# An Antibody Fv Against a Transcription Regulator

Our target was a transcription regulator, or possibly one domain of it. The site spanned helices, strands and their connecting loops, a surface rich in glutamate and aspartate with a few hydrophobic side chains among them.

The target sequence was: MSTDGTSDLLDLLGEARNREILAATSRETLSAKELSEECDVALSTIYRRVDEMVEHDLLVERTRIESDGSHHSVFDANVDRVGVDVGDGTIEVSLHVREDAAERFSRIWSHIRGT

The starting Fv was: VH: QVQLVQSGAEVKKPGASVKVSCKASGYTFTRHAIHWVRQAPGQGLEWMGRINPKKGTAKYAPRLQDRVTMTRDTSTSTVYMELSSLRSEDTAVYYCARLGYFARDINSIKDYWGQGTTVTVSS VL: DVVMTQSPLSLPVTLGQPASISCKSSQSLVAGDYGNALNWFQQRPGQSPRRLIYKASKRDSGVPDRFSGSGSGTDFTLKISRVEAEDVGVYYCMQDLEDPDTFGQGTRLEIK

Structure prediction before any mutation:
């Protein structure tokens, strides 16, 4: 698999349904079934898109524990800003991770490592 | 506490239209799709479509999409299903249902159904 | 449309004995790491349907543990470990992976 995520990220953001998923998950934590209902698309479409968006760090997948101890996946937007730089014959895309109290430490570590 | 209450039985002639209502209570109306499912006498369940109450948009079963319209009124928390050009094979019990589950409701995973509305199409 | 095929269509069972209902889909119901988008419903005589199982194997709240779902891909099974009189009714599988949602034909469970 190519490590060039710039083209893949732009293609993902170019799709209206992916932008709708990103916007919905920026407001609240949602399951795939909830996204299917919110975005008016089949569950199969949601899973194809969220899998790809998680792979490219646009979404984060979290586990929610049900009252019977079982688990199901929920999704949050991982980013609050996407930067696109054009120059020196290249296009570079940068992701700015969303900040909350639980993730503040992770953001510091990401900056130290260059991620 | 979640309830879906449907309008009463209807008797219609072929070629007419019917509009069935489903009033929701006990939850945030705009957060859950409402499905419509019908059942002809002695027959199985047939999915008719679903409506997104926030957007007011709907998805219909292809067999019915030329004759069915789903709408909602957010001020009364009510969804409507209208079926036009009625035929005798449209005689059925029509159900509204909330079939999803929510991440925030992890303590109770449950579907909710209306009581059913009988529509009889007779000549 | 995804075709759902149930067998048997009629299932007479002796009280206290197990029952098993098969459901086959015309395509895989696997949805990423969600699992299988397969549901089981029960409809008792004169009542609205009630979901028993979602994601092929997860019981809805309040569903007795004598009901269990299994299977993956295209082949699914609903089992009742010990049939009780209140279990009389029609059982439907349903897929919600693809639009339109589609039901199996139903399996009528009767006490013989």

Every structure and every change in binding came from a computer prediction, and none was measured. Binder residues carry HC or LC for heavy or light chain, and target residues have no prefix. Numbering is sequential along each chain and follows no antibody scheme. Each candidate was compared with its parent, the best design up to that point.

## The light-chain contacts and heavy-chain loops

We began in CDR-L3 with LC D99->T, where the aspartate had rested against target A42. Predicted affinity was lower. The candidate had no reliable docking geometry, so the cause stayed unclear, though a branched threonine may have suited the loop poorly.

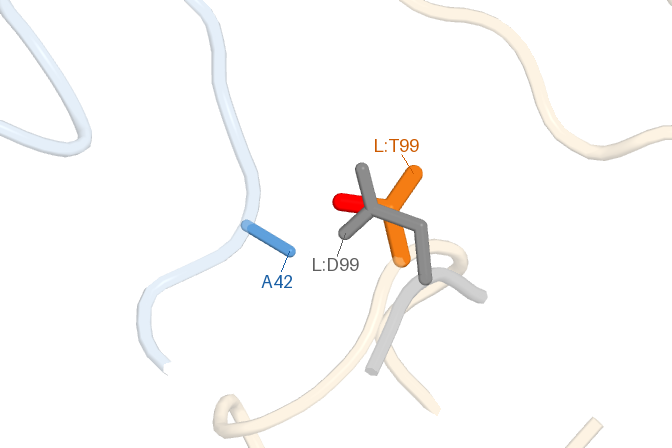
LC D99->T beside target A42, with the old side chain in gray, the new one in orange and the target in blue. These views use one predicted model apiece and draw its polar contacts as dashes; some don't hold up in repeat predictions, and the text doesn't count them.

In CDR-L1, LC Y34->L replaced a ring that lay against target L43 and Y47. The candidate ranked about level with the parent, which stayed. Leucine found no lasting partner, and elsewhere HC F102 gained contact with E37 while HC K54 lost its salt bridge to E38 and HC I106 left R64. The ring seemed dispensable in this setting.

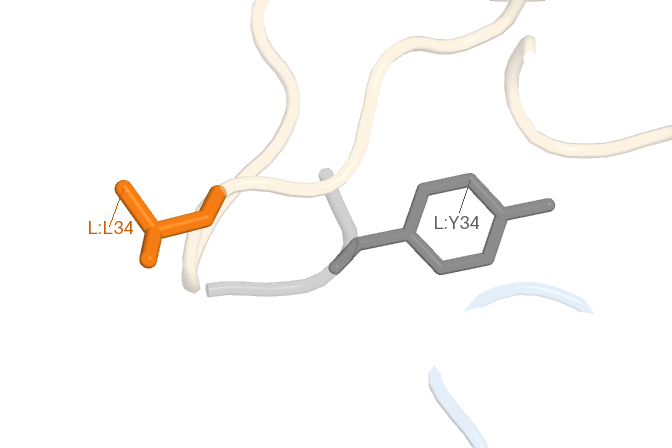
LC Y34->L, with the old binder laid onto the new pose and no target residue near enough to draw.

HC F102->Y added a hydroxyl to a CDR-H3 ring that leaned on target E34. Predicted affinity was essentially unchanged, and the substitution was dropped. No dependable pose emerged to show what the hydroxyl did.

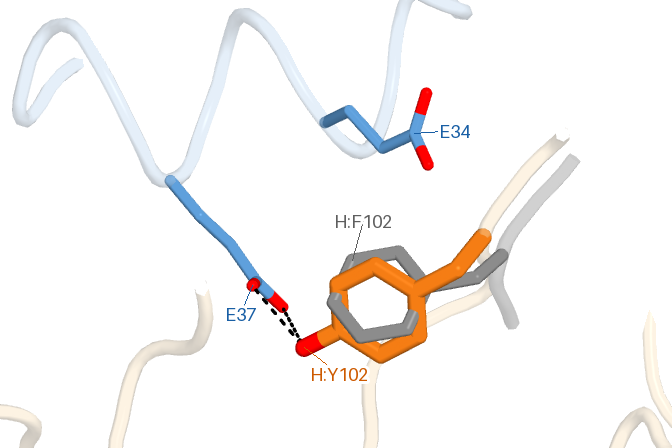
HC F102->Y with target E34 and E37.

In CDR-H2, HC K59->Y exchanged a lysine that lay along target D40 and hydrogen-bonded to its backbone. This candidate ranked lower. Its placement was uncertain, but a flexible, positive side chain plausibly suited that acidic loop better than a rigid ring.

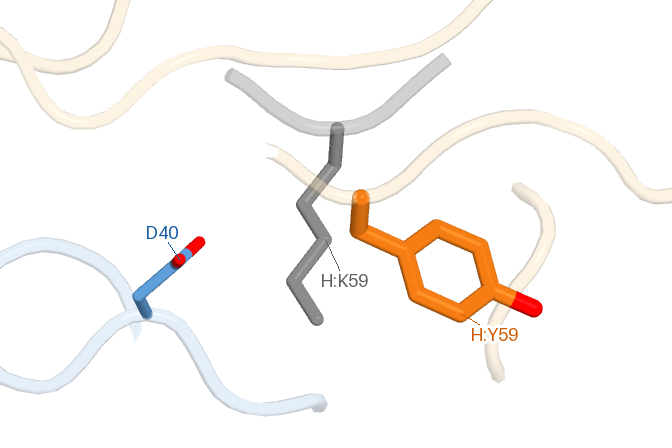
HC K59->Y with target D40.

## CDR-H3 and the surface around E34

HC F102->G removed the side chain resting on target E34 altogether. Predicted affinity was higher, and this became the parent. Glycine only grazed S31, E34 and H72, but other residues engaged: HC H35 hydrogen-bonded to E37, HC R50 bonded to the backbone of V41, and HC R104 settled against L30. HC N52 lost its bond to D40. Removing the ring probably let the heavy chain seat more closely, which tyrosine would not have allowed.

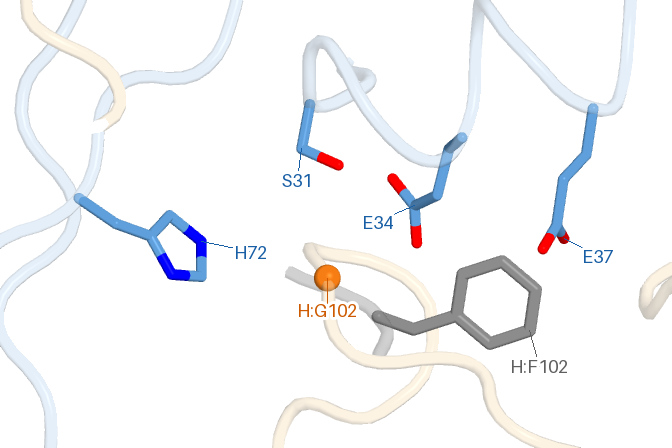
HC F102->G with target S31, E34, E37 and H72.

Next door, HC A103->P changed an alanine that touched target T29 and bonded to E34 through its backbone. The substitution was expected to enhance affinity and was carried forward. Proline gave up that bond but nestled against T29, L30, S31 and V74. HC N52 regained its bond to D40, while HC K59 stopped packing there. The ring likely offered more nonpolar surface and stiffened the loop as well.

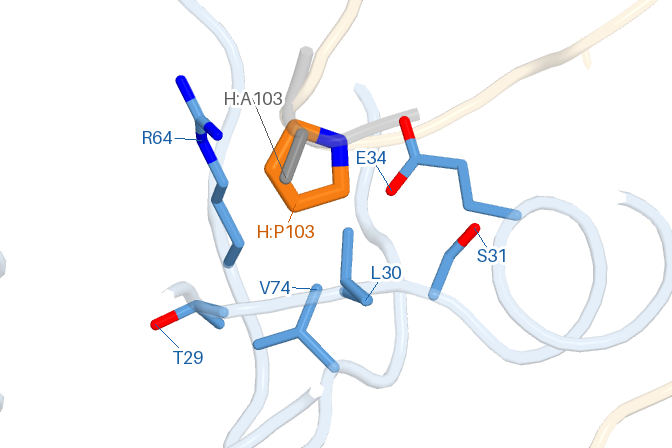
HC A103->P with target T29, L30, S31, E34, R64 and V74.

## CDR-L3 beside S44

LC E98->M replaced a glutamate that hydrogen-bonded to target S44. The ranking hardly moved, so the parent remained. Methionine merely brushed S44, and HC K59 returned to D40. That hydrogen bond was apparently worth little, perhaps because water could substitute for it.

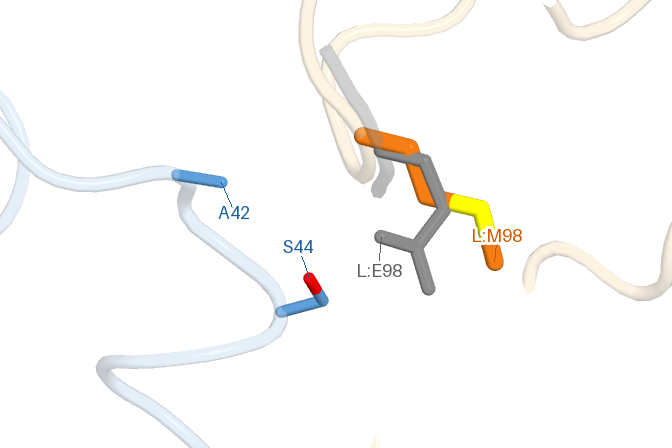
LC E98->M with target A42 and S44.

## The heavy chain along the acidic patch

In CDR-H1, HC A33->Y put a large ring where a methyl group had sat against target E37. Predicted affinity was far lower. No convincing complex formed, and the simplest inference was that tyrosine had no room so close to the helix.

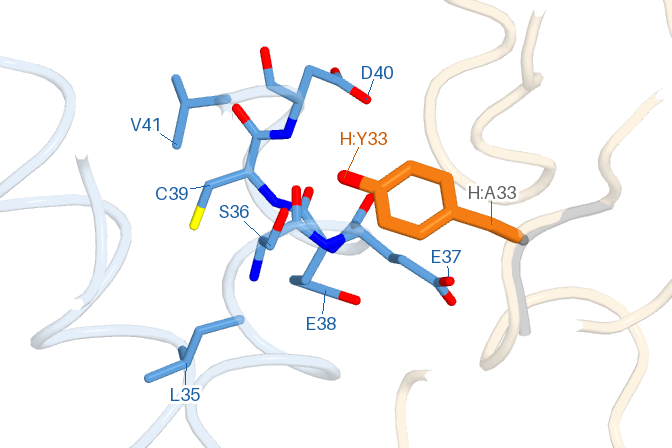
HC A33->Y laid onto the parent's pose, with target L35 through V41.

HC R31->S shortened an arginine that formed a salt bridge with target E28. The candidate ranked far lower and could not be placed with confidence. Serine had neither the reach nor the charge for that pairing, which suggested that the bridge was an important anchor.

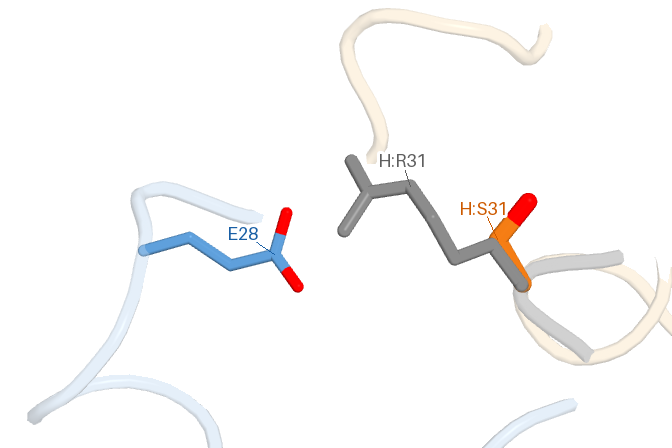
HC R31->S laid onto the parent's pose, with target E28.

One candidate combined HC N52->H with HC G102->Y. The asparagine had bonded to target D40 and the backbone of E38, while the glycine had skimmed S31 and E34. Together they were expected to reduce affinity sharply, and the pose was unresolved. Disrupted hydrogen bonds and restored bulk were both plausible causes, but this pair could not separate them.

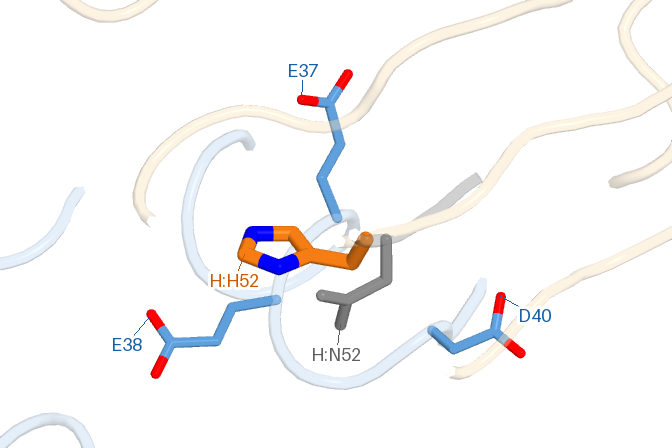
HC N52->H, one of the paired substitutions, with target E37, E38 and D40.

## CDR-L1 and the heavy-chain loops across the site

LC A37->W enlarged an alanine that only just reached target L43. It ranked far below the parent, with no trustworthy pose. A faint contact need not mean spare room, and the indole may have crowded the target or its own loop.

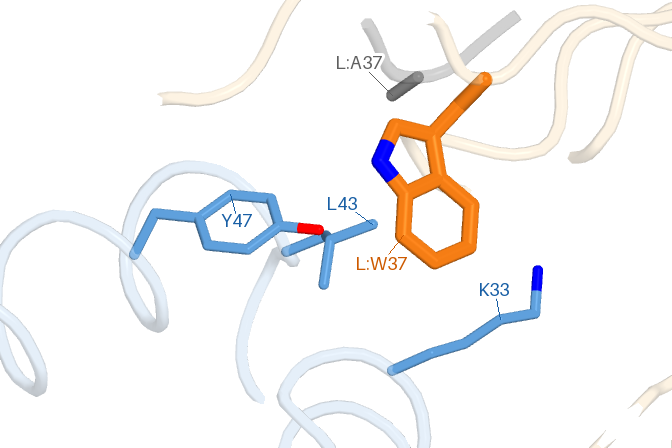
LC A37->W with target K33, L43 and Y47.

HC P103->E introduced a charge where proline had fitted against target T29, L30, S31 and V74. Predicted affinity fell steeply. Glutamate made only glancing contact with S31, E34, R64 and H72. Although HC K59 regained D40, HC Y101 lost its backbone bond to S31, LC Y34 left E61, and LC K58 lost its bond to the H71 backbone. Lost packing and a negative charge near E34 probably loosened the wider interface.

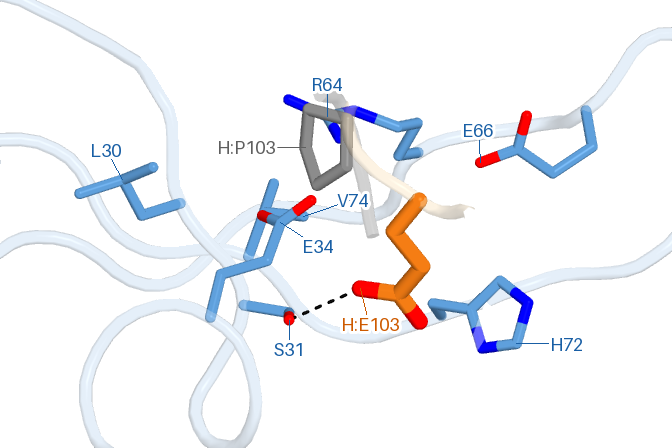
HC P103->E with target L30, S31, E34, R64, E66, H72 and V74.

With LC A31->W, the residue replaced was an alanine lying against target Y47. This too was expected to reduce affinity greatly. The prediction gave no settled arrangement, so it was only an inference that the space beside Y47 was too tight for a second aromatic side chain.

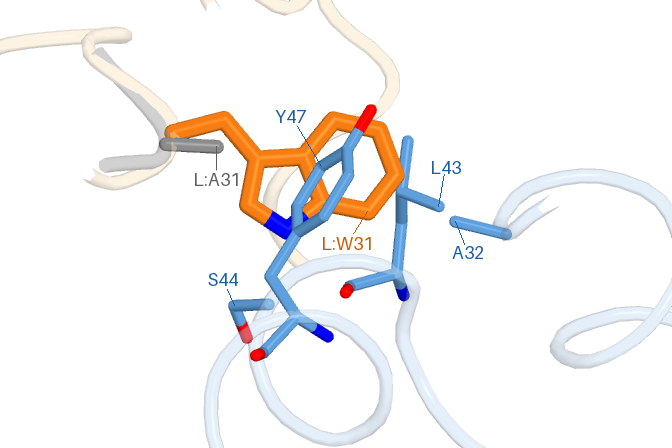
LC A31->W laid onto the parent's pose, with target A32, L43, S44 and Y47.

HC R50->D came together with LC Y34->F. The arginine had bonded to the backbone of target V41. The tyrosine by now lay among Y47, V50, D51, E61, S73 and F75, and hydrogen-bonded to D51. The pair ranked far lower and yielded no credible pose. Reversing a charge near the acidic patch could have been costly, as could deleting the hydroxyl, but neither was tested alone.

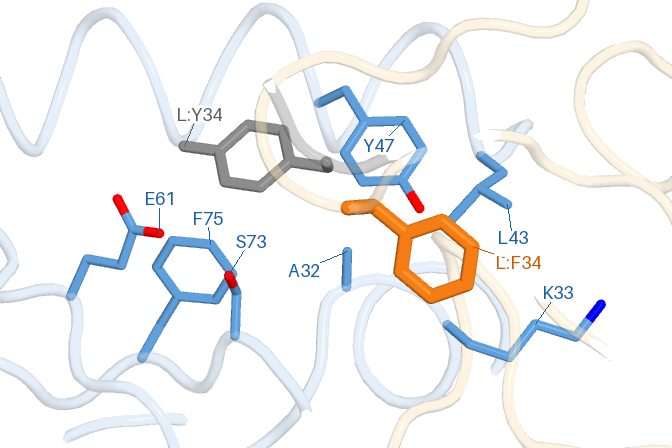
LC Y34->F laid onto the parent's pose, with target residues including L43, Y47, E61, S73 and F75.

Another pair joined HC I106->E with LC Y34->H. The isoleucine had no consistent partner in this parent, and the tyrosine occupied the same patch around target Y47 and D51. Predicted affinity was higher, and both substitutions were kept. Histidine stayed against Y47, D51 and F75 and hydrogen-bonded to both D51 and E61. HC E106 bonded to R64 through its backbone, with no salt bridge seen. A smaller polar ring may have suited the two carboxylates, and glutamate may have suited the neighborhood of R64, but the credit could not be divided.

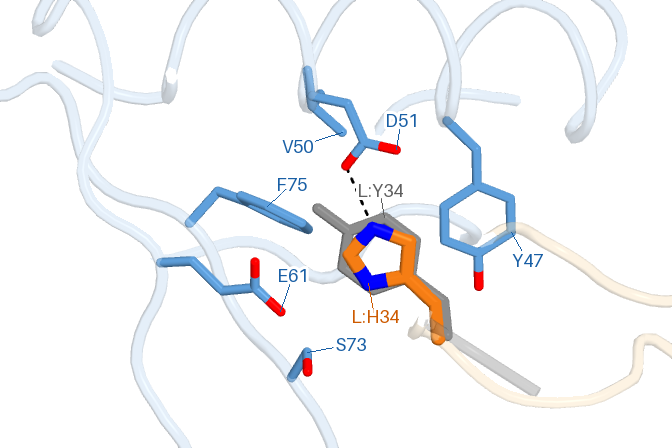
LC Y34->H with target Y47, V50, D51, E61, S73 and F75.

## CDR-H2 around D40

HC T57->K replaced a threonine that hydrogen-bonded to target D40. Predicted affinity held about steady, and the parent was retained. Lysine lay against D40 but also approached the positive R17. Elsewhere, HC R50 gained a bond to the S36 backbone and LC L97 met Y47, while LC H34 lost its packing against D51. Gains and losses seemed to cancel.

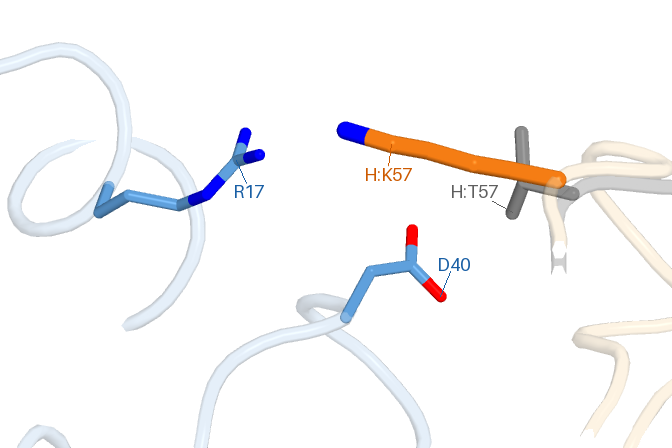
HC T57->K with target R17 and D40.

HC N52->H then appeared alone, replacing an amide bonded to target D40 and the backbones of E37 and E38. The candidate ranked lower. Histidine rested against E37 and E38 without those bonds. HC R50 traded its V41 backbone bond for a salt bridge to D40, and HC K55 moved away from R17 but lost its bridge to E20. The compact amide apparently organized this network better, and its loss may have contributed to the earlier paired result.

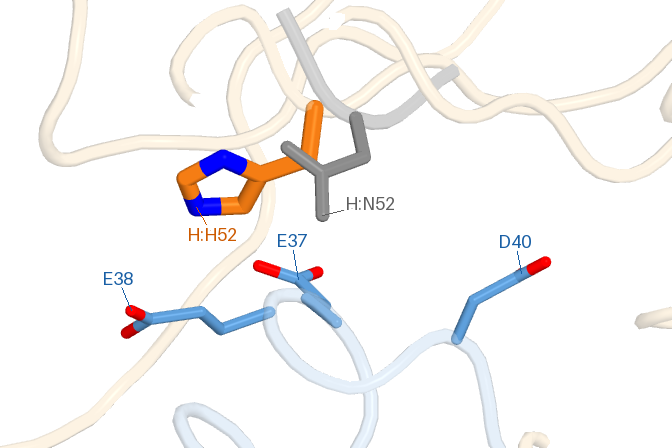
HC N52->H with target E37, E38 and D40.

## The whole interface

The best design carried HC F102->G, HC A103->P, HC I106->E and LC Y34->H. It ranked far higher than the start, although its predicted interface was only moderately confident.

Its sequence was: VH: QVQLVQSGAEVKKPGASVKVSCKASGYTFTRHAIHWVRQAPGQGLEWMGRINPKKGTAKYAPRLQDRVTMTRDTSTSTVYMELSSLRSEDTAVYYCARLGYGPRDENSIKDYWGQGTTVTVSS VL: DVVMTQSPLSLPVTLGQPASISCKSSQSLVAGDHGNALNWFQQRPGQSPRRLIYKASKRDSGVPDRFSGSGSGTDFTLKISRVEAEDVGVYYCMQDLEDPDTFGQGTRLEIK

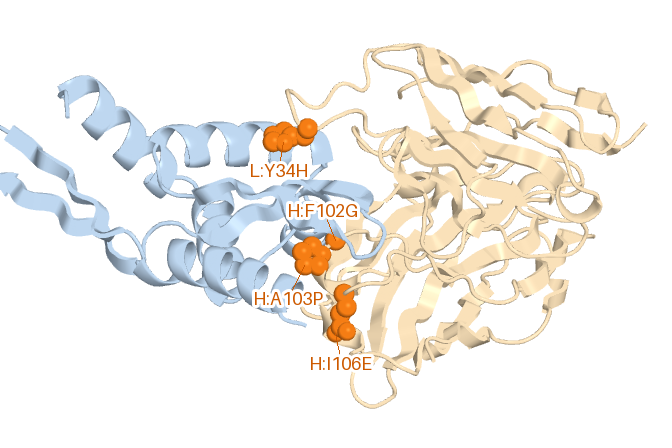
The final complex, with the target in pale blue, the binder in pale orange and side chains that differ from the start as orange spheres.

So what did this target want? Along the acidic patch, the predictions favored positive charges and compact hydrogen-bonding groups: HC R31 facing E28, and HC N52 beside E37, E38 and D40. HC R50, K54, K55 and R104 also made polar contacts there, though none was varied alone. In CDR-H3, they favored glycine at HC 102 followed by proline against T29, L30, S31 and V74. Histidine at LC 34, bonded to D51 and E61, was favored in combination with glutamate at HC 106.

The predictions argued against large aromatics in place of the alanines at HC 33, LC 31 and LC 37, and against glutamate at HC 103. They also preferred HC K59 to tyrosine and LC D99 to threonine, while an extra lysine near R17 brought no benefit. Overall, they favored a binder that stayed small where the surfaces met closely and kept its polar partners for the target's acids.